Interviewer: What is the target, and where does the binder sit on it?

Designer: It is a bacterial RES domain-containing protein, possibly one domain of a longer chain. The site spans helix, strand and loop, mixing aromatic and aliphatic side chains with positively charged ones.

Interviewer: The target sequence is: MRVWRICRKPYVDIALDGIGGMYTSGRWHIKGHPIVYTATSAALAALEVLVHVDPLTAPTDLRLLAIEIPDDLTTEVLEPVTLPEDWHSVPAPASLQALGSSWLTSGRTAALNVPSAVITVERNFLLNPRHPEAQKIRIISDEAFTFDTRLL

The starting minibinder, 67 residues long, is: GFEYENSPELQVTLKDLEEQAKELGLSEEKIEKAKKRIVEKFEDGEFPDFIDLSVYKVILKILKELQ

Modelled complex:
């Protein structure tokens, strides 16, 4: 299956290493955990980035990465009904960060399929770069990405 | 533990910051000051889910302050 990630050009060569998770927290992880965030469509990947973009200082070196995941990659699925009611809040609730960090440290699956807090009926894939199956995941395309100016 | 100096992400960020600083025409003294500040911020940063835009915004803020 195919998933999508947008990153800045300098970071493309380390995009699947998830090392940014060592220095920053996200919705589904606490600082100190390598993790890769991906979306199930390029449009969703763009929206996930767009909600954090400052129109006056938007990066001009964005890359759209297509990532191939084997269909048999071990995956755990989380549904909104099993999550705290405030799972989609801004800022991200500490309970989600703890849940995702527990999944990372357990090593039980290579991927975690989660709802998007931006488009709640759509899905994001979290990838554990330290899982043995992570070496099966590959970037298959890398293209320049620019937001349509009507979105900014 | 993991050493900051040995982090590929920090090394990419330092190179990116330096290139942007040179494009803005900052002096070597100001570039070194900016590098020191970004290293200090890596311990306390909190960043968005899909892209390290928070790191990029921190770079831009540091460079604006040193212009």
């Amino acid at each position: 299956m195919r998933v999508w990630r947008i990153c800045r050009k300098p970071y493309v060569d380390i995009a699947l290493d998830g090392i940014g998770g060592m220095y920053t927290s996200g919705r589904w992880h606490i600082k100190g955990h390598p993790i890769v965030y991906t979306a199930t469509s390029a449009a969703l990947a763009a929206l996930e980035v767009l909600v954090h973009v400052d129109p006056l200082t938007a990066p001009t070196d964005l890359r759209l990465l297509a990532i191939e995941i084997p269909d048999d990659l071990t995956t755990e699925v989380l549904e909104p009904v099993t999550l705290p009611e405030d799972w989609h809040s801004v800022p991200a609730p500490a309970s989600l960060q703890a849940l995702g960090s527990s999944w990372l440290t357990s090593g039980r699956t290579a991927a975690l399929n989660v709802p998007s807090a931006v488009i709640t009926v759509e899905r994001n894939f979290l990838l554990n770069p330290r899982h043995p199956e992570a070496q099966k995941i590959r970037i298959i395309s890398d293209e320049a990405f620019t937001f349509d100016t009507r979105l900014l | 533990g993991f050493e900051y100096e040995n982090s590929p992400e920090l090394q990419v960020t330092l190179k990116d910051l330096e290139e942007q600083a040179k494009e803005l025409g900052l002096s070597e003294e100001k570039i070194e000051k900016a590098k020191k500040r970004i290293v200090e911020k890596f311990e306390d940063g909190e960043f968005p889910d899909f892209i390290d835009l928070s790191v990029y915004k921190v770079i831009l803020k540091i460079l604006k302050e040193l212009q």

How should we read the comparisons?

Designer: Every structure and binding effect here is inferred by computation, not observed. Each variant is compared with the parent sequence, the best design so far, and its substitutions carry forward only if it is superior.

Interviewer: What does Y56K do to the binder?

Designer: Y56, in helix 3, rests against target R8 and P59. Predicted affinity falls sharply, and the variant has no reliable placement. Lysine probably offers too little packing surface and puts a positive charge beside the arginine.

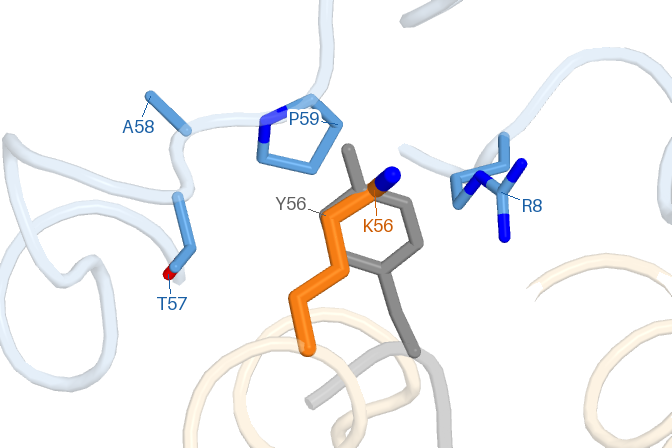
Y56K near target R8 and P59, with the old side chain gray, the new one orange and target residues blue. Here and below, any dashes link polar atoms that lie close in one sampled model; the text counts only contacts that most of the models share.

Interviewer: And K57G, next door?

Designer: K57 hydrogen-bonds to the backbone of target H52. The variant is far inferior by the score, with no dependable pose. Glycine cannot make that side-chain bond and may also loosen helix 3.

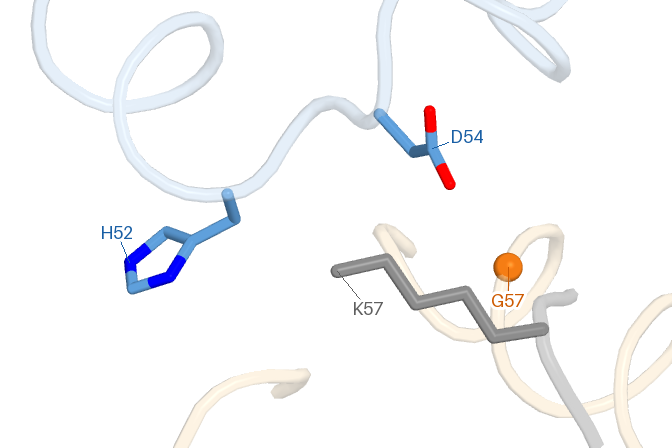
K57G beside target H52 and D54.

Interviewer: What about Y4S with F50E?

Designer: Both sit in loops, Y4 against target Y23 and F50 grazing target R5 and I6. Predicted affinity rises, making this the parent sequence. S4 has no consistent contact, while E50 forms a salt bridge with target R5. Charge pairing is a plausible reason, though neither substitution is isolated.

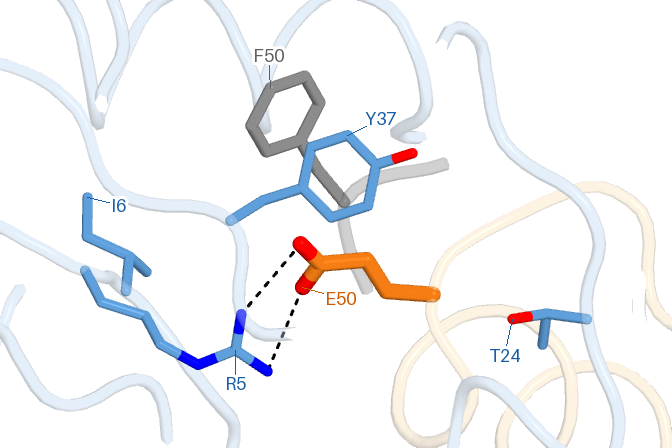
F50E near target R5 and I6, with the two binders overlaid.

Interviewer: How do E46L and L60S fare?

Designer: Loop residue E46 hydrogen-bonds to target S25 and touches target K31; L60, in helix 3, leans on target T57. Predicted affinity falls steeply, leaving the pose uncertain. Losing either a polar bond or nonpolar packing could be responsible.

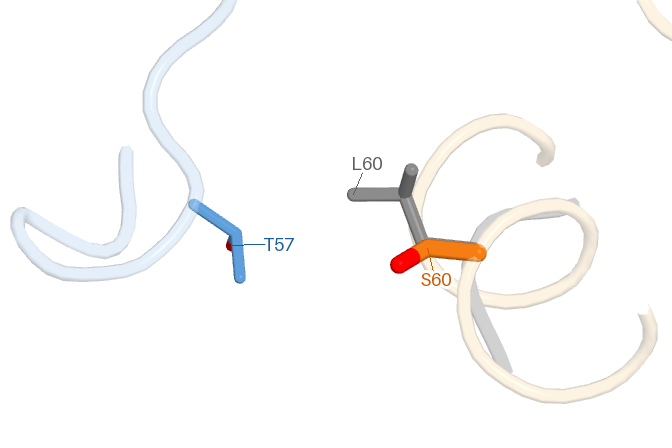
L60S beside target T57, overlaid on the parent's pose.

Interviewer: And F42L with D44Q, in helix 2?

Designer: F42 lies against target Y23, and D44 just reaches target K31. By the score this pair is much inferior, and its placement is unresolved. Leucine may be a poor substitute for an aromatic ring, but the lost negative charge could matter too.

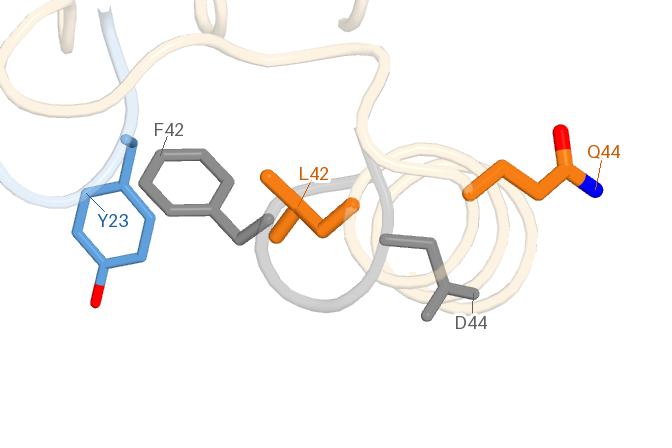
F42L and D44Q with target Y23, overlaid on the parent's pose.

Interviewer: What does F42W do alone?

Designer: It enlarges the aromatic side chain meeting target Y23. Predicted affinity falls a long way. W42 still touches that tyrosine, but binder F47 no longer does, and binder G45 loses its backbone hydrogen bond to target K31. The extra bulk seems to displace the neighboring loop.

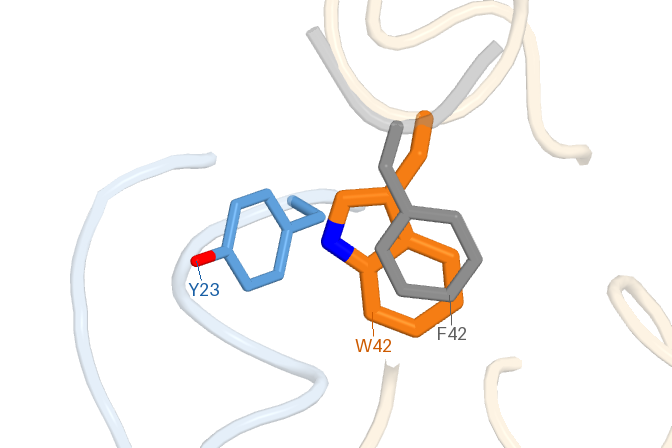
F42W beside target Y23.

Interviewer: How does Y56K behave in the current parent sequence?

Designer: Y56 still contacts target R8 and P59. Again the variant is far inferior by the score, without a trustworthy pose. Having S4 and E50 apparently does not make up for the missing ring.

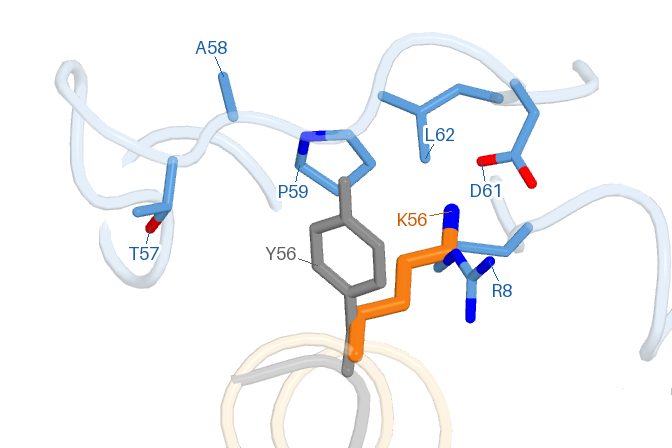
Y56K near target R8 and P59, overlaid on the parent's pose.

Interviewer: What about E9Q with L60V?

Designer: E9, in helix 1, touches target I14, I19 and G20, hydrogen-bonding to the backbone of the latter two. L60 meets target T57. There is a large fall in predicted affinity, and no clear pose. Glutamine may accept those bonds less well, or the shorter, branched valine may suit helix 3 poorly.

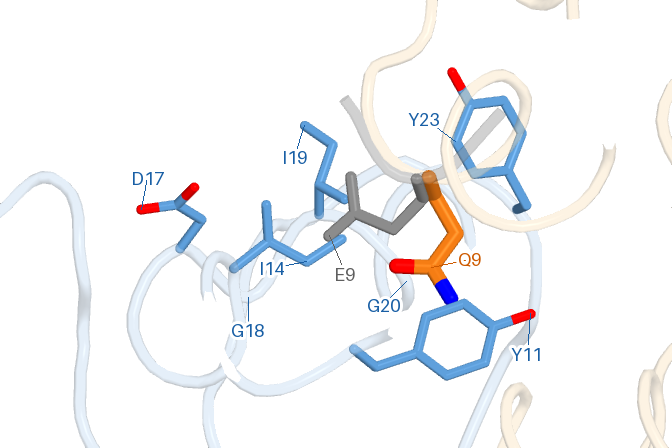
E9Q among target I14, I19 and G20.

Interviewer: And S7D combined with Y56K?

Designer: S7, in the loop before helix 1, touches and hydrogen-bonds to target Y23; Y56 lies on target R8 and P59. Predicted affinity falls heavily, with no settled placement. Y56K does that alone, so this says little about S7D.

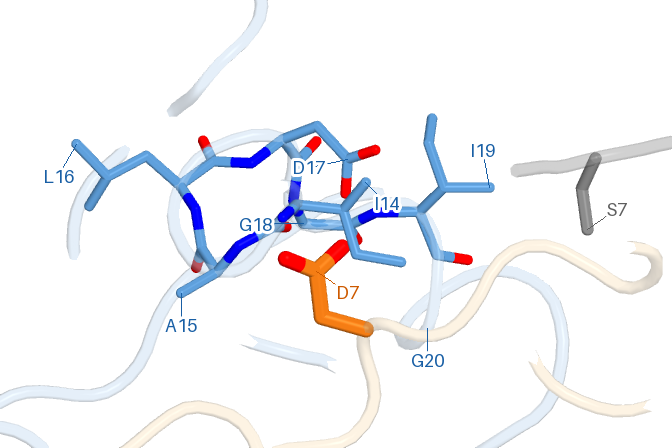
S7D with target residues I14 through G20, overlaid on the parent's pose.

Interviewer: And S7D combined with L10V?

Designer: S7 has that same bond to target Y23, while L10, in helix 1, has no consistent target contact. This variant is far superior by the score and becomes the parent sequence. D7 keeps the bond, and V10 grazes the same tyrosine. Binder P8 gains contact with target I19, binder E9 trades target I14 for Y23, and the backbone of binder D49 bonds to target T24. The pair may reseat the start of helix 1, but neither substitution can take sole credit.

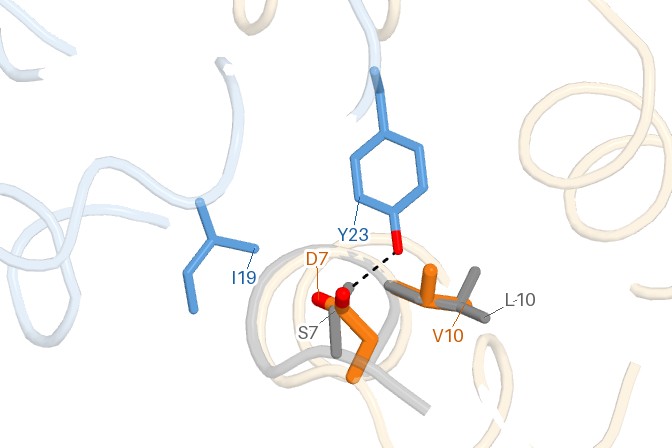
S7D and L10V near target I19 and Y23.

Interviewer: What follows from D52S with L60Y?

Designer: Loop residue D52 lightly touches target R5, C7 and R8, and L60 sits against target T57. Predicted affinity falls markedly, and the pose is unreliable. Removing an acid near two arginines could hurt, as could crowding by tyrosine.

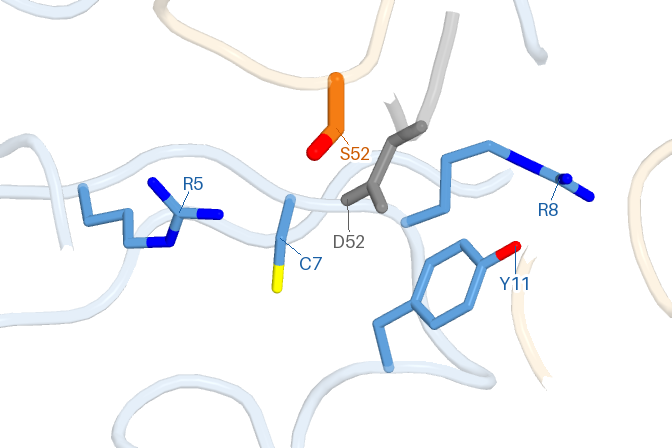
D52S near target R5, C7, R8 and Y11.

Interviewer: How about E46K with E50I?

Designer: E46 now only skims target K31, and E50 rests on target H52. Predicted affinity is essentially unchanged, so the parent sequence stays. K46 has no lasting contact, while I50 keeps the histidine contact. Neither acid appears essential here.

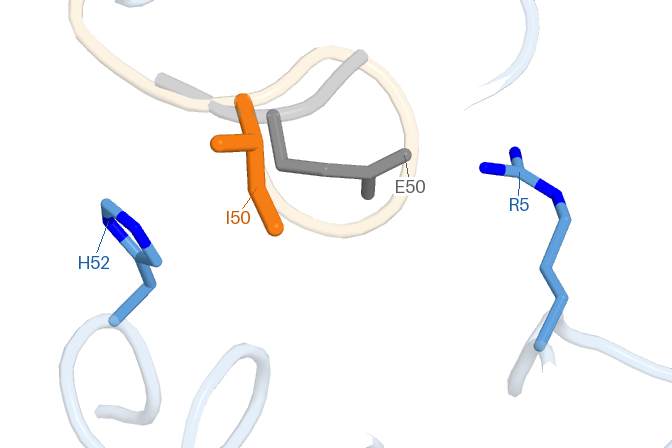
E50I near target R5 and H52.

Interviewer: And L53N with L60Y?

Designer: In helix 3, L53 nestles among target H52, V53 and P59, while L60 meets target T57. The result is much inferior by the score and cannot be placed reliably. Polar asparagine probably suits that largely nonpolar patch badly, although L60Y may contribute.

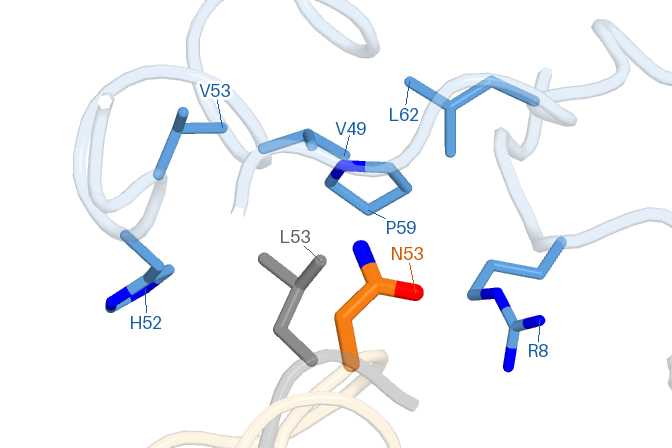
L53N among target H52, V53 and P59.

Interviewer: What does T13M do?

Designer: T13, in helix 1, hydrogen-bonds to target Y11. Predicted affinity falls sharply. M13 only brushes that tyrosine, binder E9 shifts from it to target I14, and binder P8 leaves target I19. New hydrogen bonds, from binder D16 to target Y11 and binder Y56 to the target T57 backbone, do not compensate. Threonine's small size and hydroxyl likely both matter.

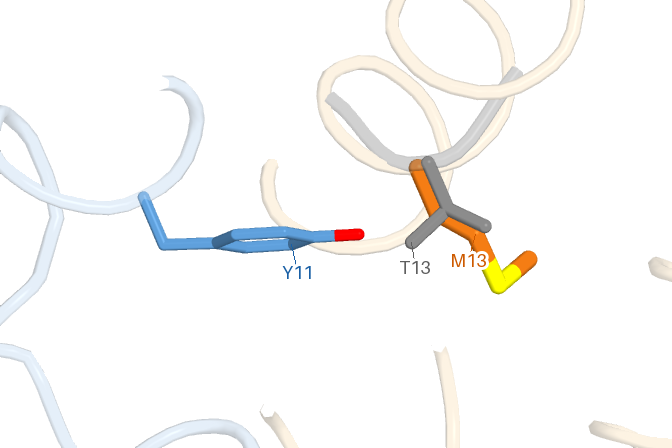
T13M beside target Y11.

Interviewer: What about E46A with D52E?

Designer: Both make only glancing contacts, E46 with target K31 and D52 with target R5, C7 and R8. The variant is about level by the score and is not carried forward. A46 has no regular contact. E52 reaches target C7 and Y11 and bonds to the target R8 backbone, but binder K57 loses its bond to target H52. These changes may cancel.

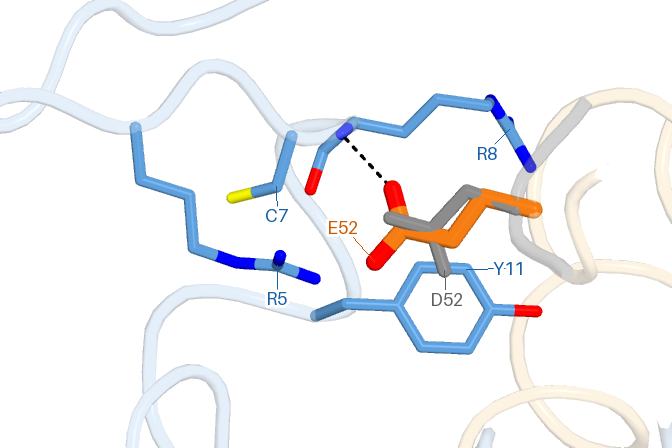
D52E near target R5, C7, R8 and Y11.

Interviewer: And E9I with V12L, in helix 1?

Designer: E9 touches target Y11, I19, G20 and Y23 and bonds to that glycine's backbone. V12 fits against target P10, Y11 and I14. Predicted affinity falls. I9 touches only target I14 and I19, and L12 loses target P10. Binder P8 and L53 lose target I19 and V53 respectively, though binder D52 gains a bond to the target R8 backbone. The missing glutamate bond or the bulkier leucine may unsettle the helix.

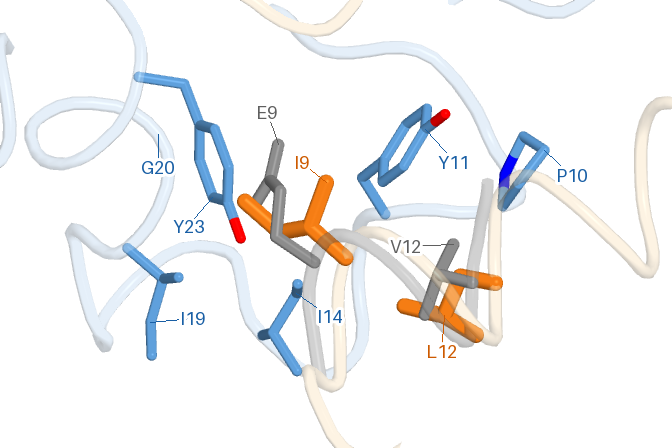
E9I and V12L near target P10, Y11, I14, I19 and G20.

Interviewer: What happens with I51G?

Designer: I51, in the loop before helix 3, contacts target G20 and T24. Predicted affinity rises, and this becomes the parent sequence. G51 merely grazes target H52, but binder V10 settles on target Y23, binder F47 reaches target T24, and binder E50 hydrogen-bonds to target H52. Binder D49 loses its bond to target T24, and binder L53 leaves target P59. Glycine's flexibility may let its neighbors fit better.

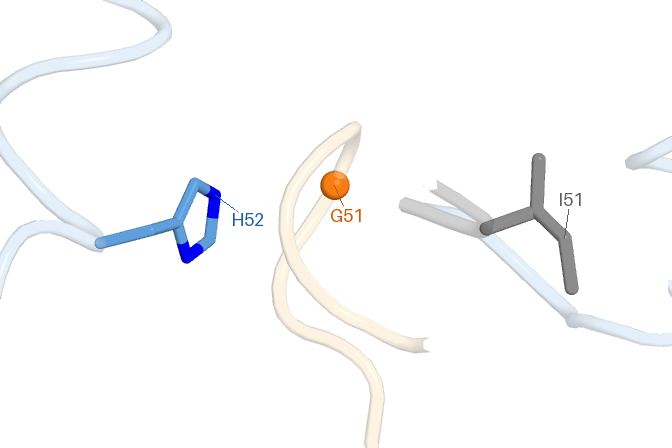
I51G near target H52, with the two binders overlaid.

Interviewer: How do F47Y and L53F compare?

Designer: Loop residue F47 lies on target Y23 and T24, and L53 on target H52 and V53. The score puts this variant far below the parent sequence. Y47 keeps only target T24, while F53 moves to target R8, V49, P59 and L62. Either larger side chain may fit its original spot poorly.

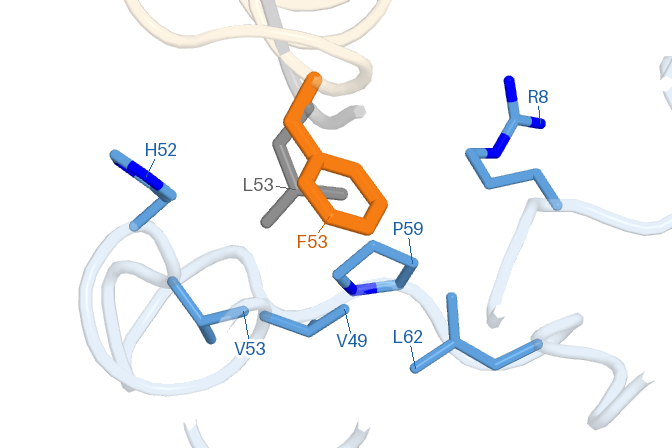
L53F among target R8, V49, H52, V53, P59 and L62.

Interviewer: And V12S with L60F?

Designer: V12 contacts target P10, Y11 and I14, and L60 contacts target T57. Predicted affinity falls greatly, with no credible pose. Serine gives up nonpolar surface and phenylalanine may be too bulky, but their effects cannot be separated.

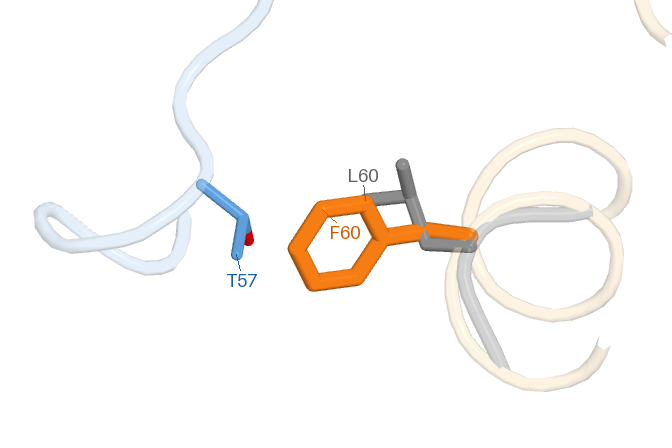
L60F beside target T57, overlaid on the parent's pose.

Interviewer: Which design is best overall?

Designer: The one carrying Y4S, S7D, L10V, F50E and I51G. It is far superior to the start by the score, and its interface is confidently predicted. Its sequence is: GFESENDPEVQVTLKDLEEQAKELGLSEEKIEKAKKRIVEKFEDGEFPDEGDLSVYKVILKILKELQ

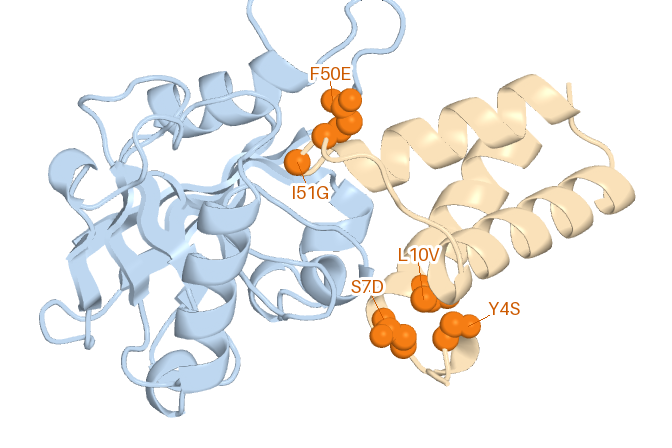
The whole final complex, target pale blue and binder pale orange, with side chains that differ from the start as orange spheres.

Interviewer: So what does this target want from a binder?

Designer: The predictions favor surrounding target Y23 with a hydrogen-bonding aspartate at binder position 7, a compact valine at 10, and phenylalanines at 42 and 47. Along helix 1, they favor glutamate at 9 near target G20, valine at 12 and threonine at 13 against target Y11; binder D16, never varied, pairs with target R8. The loop does well with glycine at 51 and keeps an acid at 52, which ends up paired with target R5, while 46 and 50 appear tolerant.

In helix 3, they favor tyrosine at 56 against target R8 and P59, lysine at 57 reaching the target H52 backbone, and leucines at 53 and 60. Evidence for those leucines, as for positions 7, 9, 10, 12, 47 and 52, comes only from paired substitutions. The clearest things to avoid are lysine at 56, glycine at 57, tryptophan at 42 and methionine at 13, each of which alone sharply lowers predicted affinity.